Q: How does an antibody grip a site that mixes acidic side chains with aromatic and aliphatic ones? The target is a DUF6894 domain-containing protein from Mesorhizobium, and the binder is an Fv.

Target: MPRFYFDWDESNELAIVDDIGLELPDLAAAKAEAAQALAEWSKNVVPRADRQELAITVRDGHGDPCLKTHLIFEAIVLQFPN

Starting design: VH: QVQLQESGPGLVAPSQSLSITCTVSGFSVSKHIVNWVRQPPGKGLEWLGMIYGKGTTDYNSALKSRLSISKDNSKSQVFLKMNSLHTDDTARYYCARSRHLYLAYWGQGTTVTVSS VL: DIVLTQSPASLSASVGETVTITCRASGNIETSLAWYQQKQGKSPQLLVYYASRLVDGVPSRFSGSGSGTQYSLKINSLQPDDFGSYYCQHTYVTPWTFGGGTKLEIK

In silico complex, binder last:
């Protein structure tokens, strides 16, 4: 069973390296795993700017990136209050 | 191979401060979450707080006025400081590294006794 | 803060029995729950994450389940090595609280 590694990036900076990995049957399973981890992470991180990207980059057993998932927070000022 | 080892004072008097060092190897503290957990004798686990690789911290709500977690990336060390000790702070103190948000690697722990 | 209530607090069982330990959360934690085993005199070890995912090398006789506020750890066909204490922990939001623990003793 292939092994995948799930690195966490915050606004294009590597925040947490996954040096353990997980054996999963295919990329679809790795995508589901990344989605779960991303959702869980988003509840533990407070956005600090008008735009913040939380991303999980999946690496295959050779260490090569093969999938990226992300959540984007974006605050757009439509009108300053009077 | 990931290893964590706690080093603390052993015996501390009430009202004083506790300082414990977690020395790690096999990973960079700049790229992982390190947690502190304690366990009073014969009792359960209590999460104390954590530090992200970038230095952001979160703490146990009941203890956060007395807790401080910091680190030195170049020395591969994470520090726990607790002020205003009570005898109830007697416990085994662990540092643990996360895999994602779950505590995958644990130190052996160090016992701290708070006694007059 | 989210409080985790484990039951039972202690449990006696024989080798070969099947046991279930429960963990109830005071609010929805959306499967952000882990189970740890702690043998006497040892550091805790992670068994289960995301409520139901076994860590590599954990025997398949262990299984986690649950959603929302109700979670369980089931141990089929208890072995001598399974006796010790078990803790749930959530990672839904900080603080990442532990349950009070369940001590599993040999009958």
């Amino acid at each position: 069973m292939p092994r995948f590694y799930f690195d966490w990036d915050e606004s294009n900076e590597l925040a947490i390296v996954d040096d353990i990995g997980l054996e999963l049957p295919d990329l679809a399973a790795a995508k589901a795993e990344a989605a779960q981890a991303l959702a869980e992470w988003s509840k533990n991180v407070v956005p600090r700017a008008d735009r913040q990207e939380l991303a999980i980059t999946v690496r295959d057993g050779h260490g090569d990136p093969c999938l990226k998932t992300h959540l984007i927070f974006e605050a757009i000022v439509l009108q300053f209050p009077n | 191979q990931v290893q964590l080892q706690e080093s603390g004072p052993g015996l501390v008097a009430p009202s004083q401060s506790l300082s414990i060092t977690c020395t790690v190897s096999g990973f960079s503290v700049s790229k992982h979450i390190v947690n502190w957990v304690r366990q009073p004798p014969g009792k359960g686990l209590e999460w104390l707080g954590m530090i992200y690789g970038k230095g952001t911290t979160d703490y146990n709500s009941a203890l956060k006025s007395r807790l401080s977690i910091s680190k030195d990336n170049s020395k591969s060390q994470v520090f726990l400081k607790m002020n205003s000790l009570h005898t109830d702070d007697t416990a085994r103190y662990y540092c643990a590294r996360s895999r994602h948000l779950y505590l995958a690697y644990w130190g052996q722990g160090t016992t701290v006794t708070v006694s007059s | 803060d989210i409080v985790l209530t484990q039951s039972p607090a202690s449990l006696s069982a024989s080798v070969g029995e099947t046991v279930t330990i429960t963990c109830r959360a005071s609010g929805n934690i959306e499967t952000s729950l882990a189970w740890y085993q702690q043998k006497q005199g040892k550091s805790p070890q992670l068994l289960v994450y995301y409520a139901s995912r076994l860590v590599d090398g954990v025997p398949s006789r262990f299984s986690g389940s649950g959603s929302g506020t109700q979670y369980s750890l089931k141990i089929n066909s208890l072995q001598p090595d399974d006796f010790g204490s078990y803790y749930c922990q959530h990672t839904y939001v900080t603080p990442w609280t532990f349950g009070g623990g369940t001590k599993l003793e040999i009958k």

A: It has to cover the nonpolar surface while giving polar partners to the carboxylates it shields from water. Every structure and effect on binding here comes from computation, not experiment. Numbering is sequential along each chain; binder residues are marked VH or VL, and unmarked ones are the target's.

Q: The first trial is VL S32I+Y92F. VL Ser32 in CDR-L1 hydrogen-bonds to Glu40, while VL Tyr92 in CDR-L3 rests against Lys43 and bonds to Asn44 through its backbone. Would these swaps make binding worse or better?

A: Far worse, as predicted, with no reliable placement on the target. Isoleucine cannot replace serine's bond to Glu40, a plausible cause, though neither swap is tested alone.

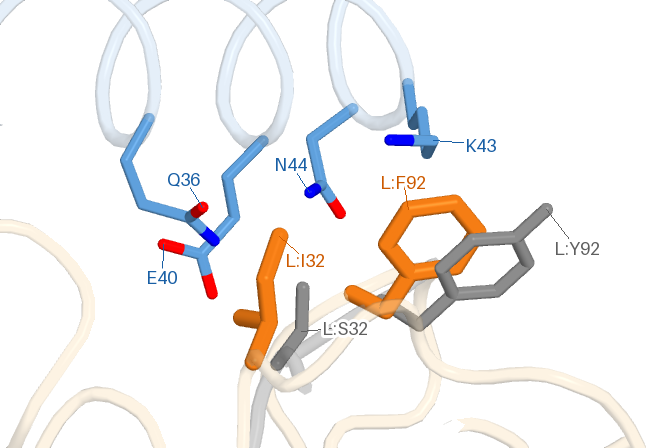
VL S32I+Y92F overlaid on the earlier pose, with old side chains gray, new ones orange, and target Gln36, Glu40, Lys43 and Asn44 blue. In every panel, a dashed line is a polar contact in that particular model; the discussion ignores those that don't recur across predictions.

Q: In VH F27G+L101P, VH Phe27 in CDR-H1 only grazes Asp19, and VH Leu101 in CDR-H3 lies against Trp8 and Glu40. Does the variant bind less or more avidly?

A: Far less avidly, by prediction, and its pose is uncertain. Glycine removes a ring that may support one loop, and proline restricts the other's backbone; either could be responsible.

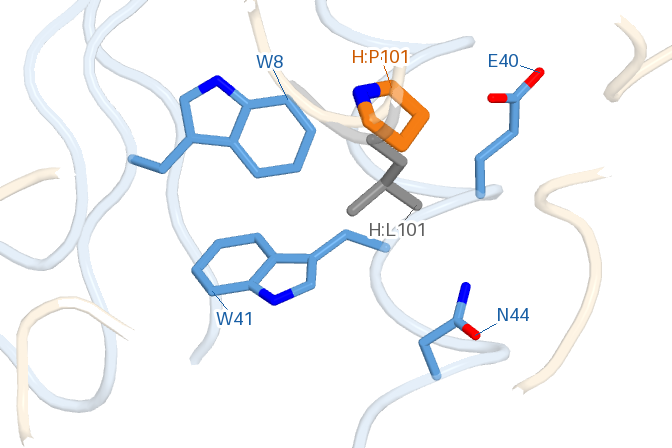
VH L101P beside target Trp8, Glu40, Trp41 and Asn44.

Q: VH G26T + VL S32W changes a CDR-H1 glycine with no lasting target contact and the serine that bonds to Glu40. Is affinity enhanced?

A: No, predicted affinity is greatly diminished, and no dependable pose emerges. Both bulky replacements of VL Ser32 fare badly, suggesting a need for something small and polar, although each comes with another swap.

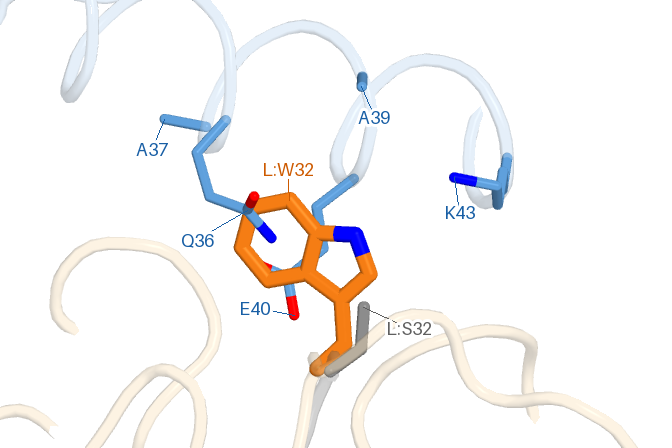
VL S32W overlaid on the earlier pose, near target Gln36, Ala37, Glu40 and Lys43.

Q: Would VH L101I alone, replacing the leucine against Trp8 and Glu40, make binding worse or better?

A: Far worse in the model, again without a settled pose. Isoleucine matches leucine's size but branches nearer the backbone, so shape probably matters here beyond hydrophobicity.

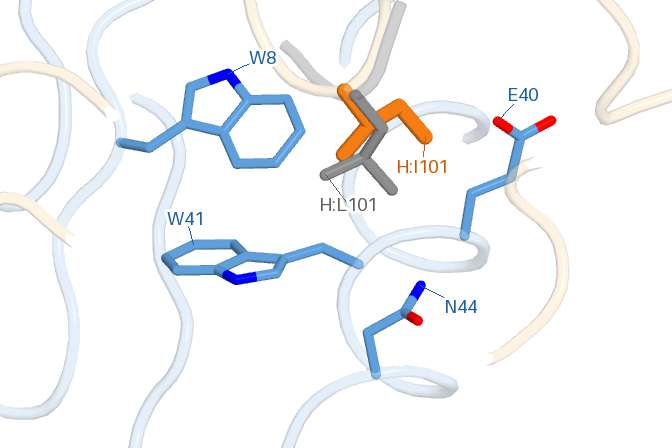
VH L101I beside target Trp8, Glu40, Trp41 and Asn44.

Q: VL T91Y alters a CDR-L3 residue whose backbone bonds to Asn44. Does it bind less or more avidly than the starting design?

A: About equally avidly, the prediction says, so the start stands. The tyrosine leans on Glu40, but the Asn44 bond goes, as do VH Tyr102's bond to Glu40 and VH Tyr52's contact with Ile16. Gain and losses seem to cancel.

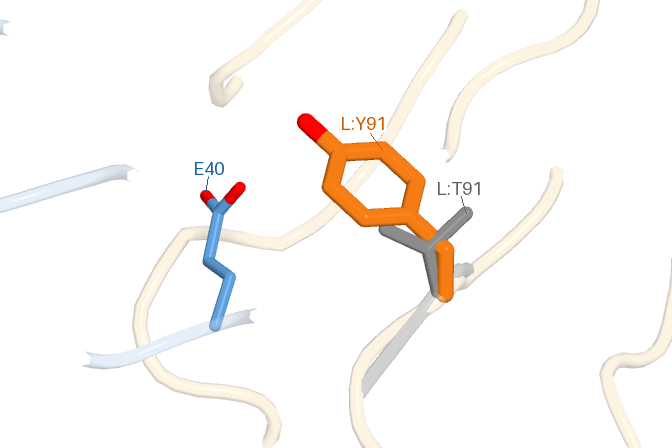
VL T91Y beside target Glu40.

Q: VH L101F puts a ring where leucine meets Trp8 and Glu40. Does it show enhanced affinity?

A: No, computed affinity is comparable, and leucine stays. Phenylalanine keeps both contacts and adds Trp41 and Asn44, while VH Tyr52 loses Ile16 and VL Val93 loses Lys43. Like leucine, and unlike isoleucine or proline, it leaves the backbone uncrowded, which may be why it fits.

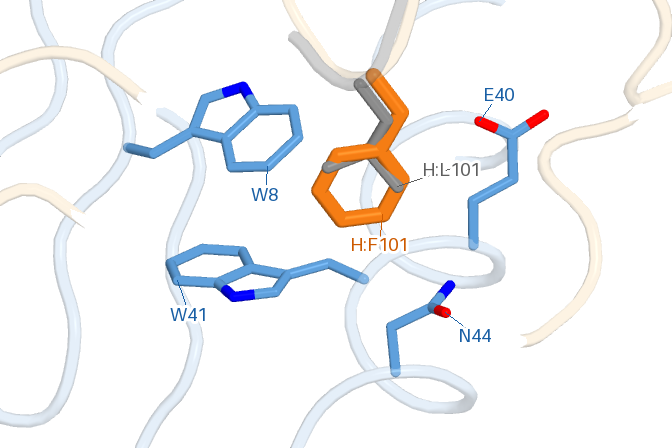
VH L101F beside target Trp8, Glu40, Trp41 and Asn44.

Q: Take VH R99H + VL W96F. VH Arg99 in CDR-H3 forms a salt bridge with Asp18 and touches Ile20; VL Trp96 in CDR-L3 hydrogen-bonds to Asn44. Would binding be worse or better?

A: Better, by prediction, making this the best design so far. VH His99 hydrogen-bonds to Asp18 and touches Leu22 as well as Ile20. VL Phe96 still lies against Asn44, but bonds to it from VL positions 91, 92 and 96 go, along with VL Val93's packing against Lys43. Histidine may suit this partly acidic, partly nonpolar target loop, though the credit cannot be divided.

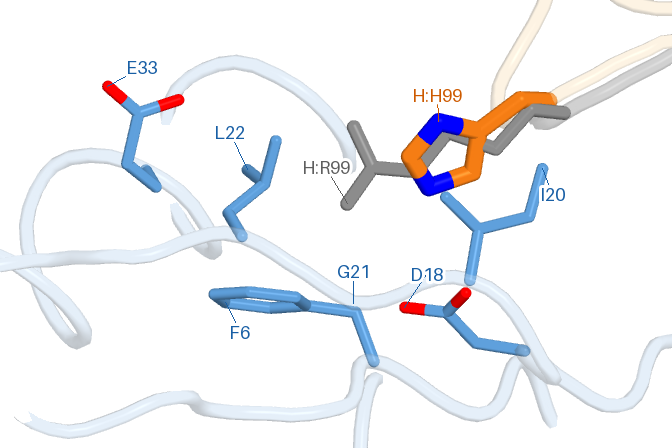
VH R99H beside target Asp18, Ile20, Gly21 and Leu22.

Q: On that design comes VH H100F + VL R53N. VH His100 in CDR-H3 sits among Phe6, Trp8 and Ala37; VL Arg53 in CDR-L2 pairs with Glu33. Is binding less or more avid?

A: More avid in the model, and both swaps carry forward. VH Phe100 keeps those neighbours and adds Leu22, while VL Asn53 gives up the salt bridge and only brushes Glu33. A nonpolar ring in a hydrophobic pocket plausibly outweighs that loss.

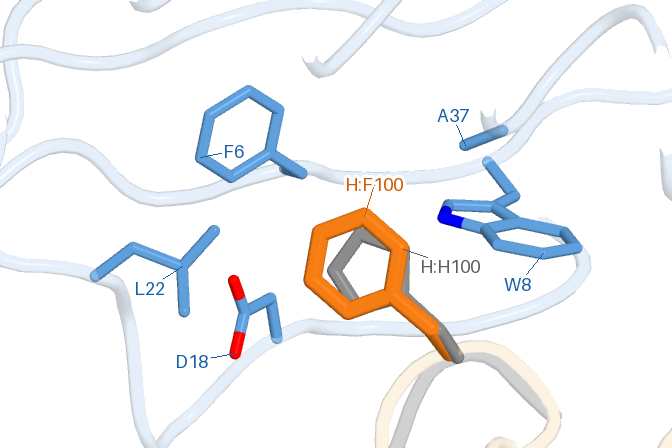
VH H100F among target Phe6, Trp8, Leu22 and Ala37.

Q: In VH K54H + VL Y92W, the CDR-H2 lysine forms a salt bridge with Glu13 and the CDR-L3 tyrosine touches Lys43. Is affinity enhanced over the best design so far?

A: No, it is predicted to be comparable, so neither is kept. VH His54 lies along Glu10, Glu13, Leu14 and Ala15, bonding to Glu10 and the Leu14 backbone, and VL Trp92 still meets Lys43. VH Tyr52 gains a bond to Trp41, and VH Gly53 one to Ala15. The added contacts may merely offset the lost salt bridge.

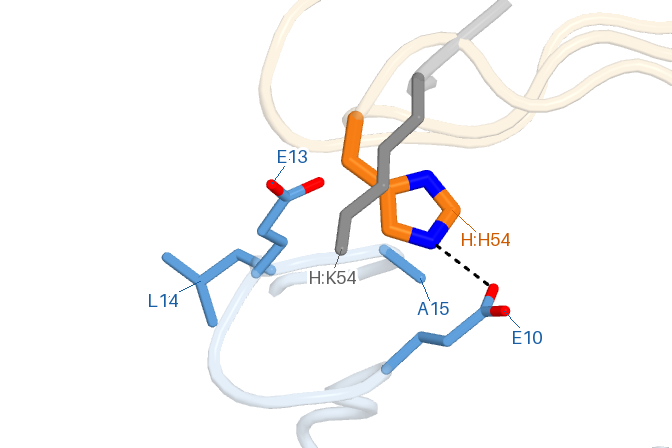
VH K54H beside target Glu10, Glu13, Leu14 and Ala15.

Q: VH Ser30 in CDR-H1 hardly reaches Ala15, and VL Asp56 in CDR-L2 pairs with Arg3 but sits near acidic Glu23. Would VH S30E + VL D56Q make binding worse or better?

A: Neither, as modelled, and both are dropped. VH Glu30 stays marginal, while VL Gln56 hydrogen-bonds to Arg3. Removing the charge probably sheds an attraction and a repulsion together.

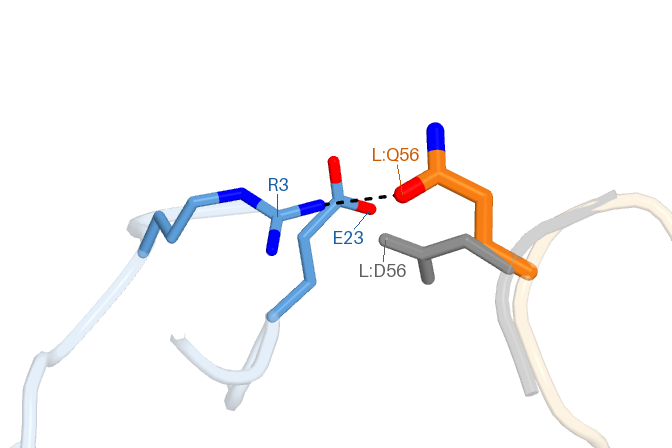
VL D56Q beside target Arg3 and Glu23.

Q: VH F100Y adds a hydroxyl to the ring among Phe6, Trp8, Leu22 and Ala37. Does it bind less or more avidly?

A: Far less avidly, by prediction. Tyrosine touches Glu33 instead of Ala37, and neighbouring VH His99 loses its hold on Asp18 and Leu22. The pocket likely cannot house the hydroxyl without shifting the loop.

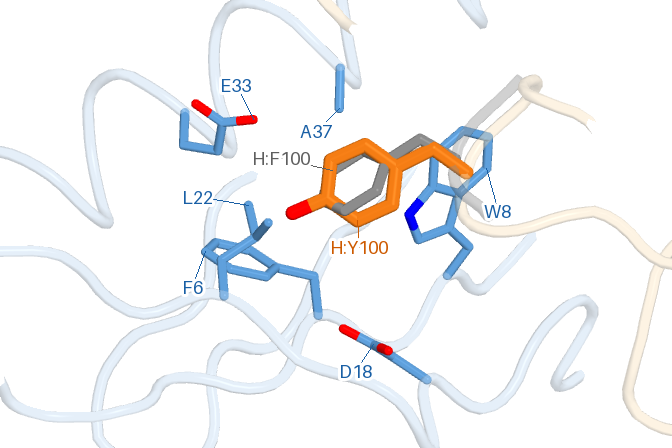
VH F100Y among target Phe6, Trp8, Leu22, Glu33 and Ala37.

Q: VH Lys31 in CDR-H1 touches Val17 and bonds to it backbone to backbone; VL Val93 in CDR-L3 skims Lys43 and Asn44. Does VH K31R + VL V93I enhance affinity?

A: Yes, predicted affinity is enhanced, and both are kept. VH Arg31 retains Val17, lies against Leu14 and bonds to its backbone. VL Ile93 remains peripheral, and VL Tyr50 gains a bond to Glu40. Arginine's reach and extra hydrogen-bond donors may help, but its effect is not isolated.

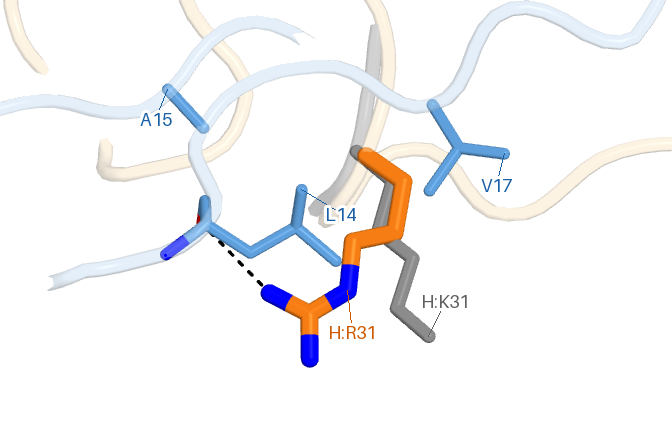
VH K31R beside target Leu14, Ala15 and Val17.

Q: VH Tyr52 in CDR-H2 now makes only glancing contact with Ile16 and Trp41. Would VH Y52W make binding worse or better?

A: Better in the prediction, and it becomes the best design so far. Tryptophan settles against Trp8, Ile16 and Trp41, so its larger ring probably covers hydrophobic surface that tyrosine leaves open.

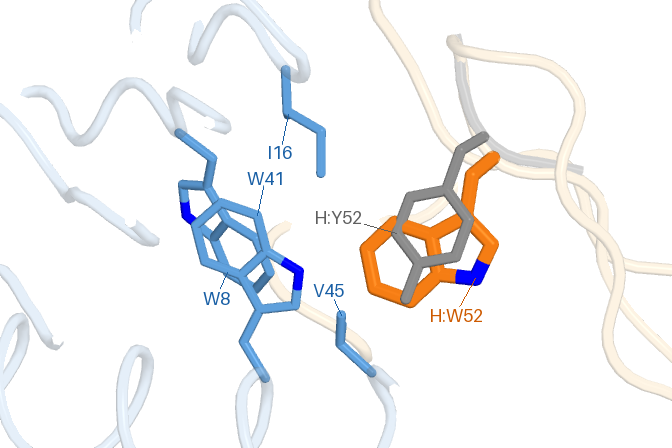
VH Y52W beside target Trp8, Ile16, Trp41 and Val45.

Q: VH W52F+H99T replaces that tryptophan and the histidine that bonds to Asp18 and covers Ile20, Gly21 and Leu22. Is binding less or more avid?

A: Far less avid, as computed, with no trustworthy pose. Both side chains shrink, so lost packing at either site could be the cause.

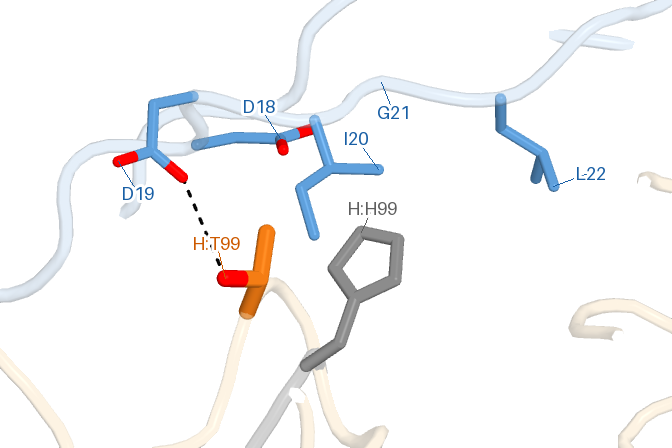
VH H99T beside the target loop from Asp18 to Leu22.

Q: In CDR-H3, VH Arg97 forms a salt bridge with Asp19, and VH Phe100 fills the pocket of Phe6, Trp8, Leu22 and Ala37. Does VH R97N+F100L enhance affinity?

A: No, expected affinity is greatly diminished. VH Asn97 only grazes Ile20, and VH Leu100 keeps just Phe6. New bonds from VH His32 to Asp19 and VL Ser32 to Gln36 apparently cannot repay the combined loss of charge pairing and packing.

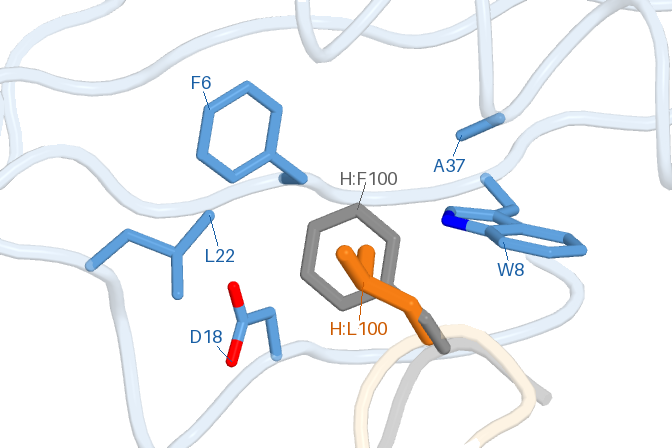
VH F100L among target Phe6, Trp8, Leu22 and Ala37.

Q: Which design is best overall?

A: The one carrying VH K31R+Y52W+R99H+H100F and VL R53N+V93I+W96F. It is predicted to bind far better than the start, with a confidently modelled interface.

Final design: VH: QVQLQESGPGLVAPSQSLSITCTVSGFSVSRHIVNWVRQPPGKGLEWLGMIWGKGTTDYNSALKSRLSISKDNSKSQVFLKMNSLHTDDTARYYCARSHFLYLAYWGQGTTVTVSS VL: DIVLTQSPASLSASVGETVTITCRASGNIETSLAWYQQKQGKSPQLLVYYASNLVDGVPSRFSGSGSGTQYSLKINSLQPDDFGSYYCQHTYITPFTFGGGTKLEIK

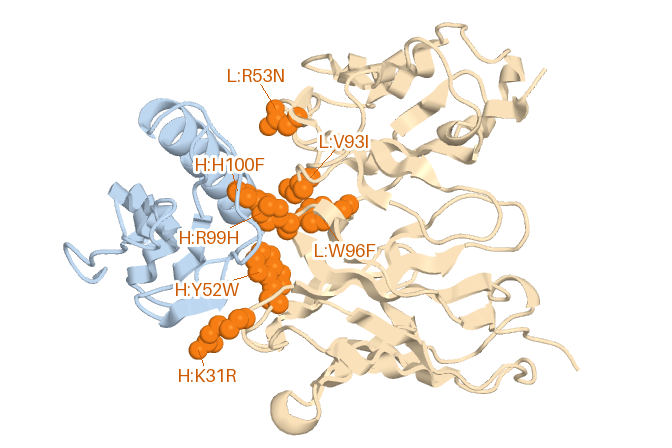
The final complex, with the target pale blue, the binder pale orange, and side chains that differ from the start as orange spheres.

Q: What does this target want from a binder?

A: The predictions favor a closely fitted hydrophobic centre around Trp8: tryptophan at VH 52, phenylalanine at VH 100, and leucine or phenylalanine at VH 101. Around it they favor partners for the acids, with VH His99 at Asp18, VH Arg97 at Asp19, and VL Ser32 and VH Tyr102 at Glu40, plus VH Arg31 along Leu14 and Val17. Those outer choices rest on paired swaps or contacts alone.

They disfavor a hydroxyl on the VH 100 ring and isoleucine at VH 101. Less certainly, they argue against proline there, bulk at VL 32, and smaller side chains at VH 52, 97, 99 and 100. Fit at the centre appears to matter more than added contacts at the rim.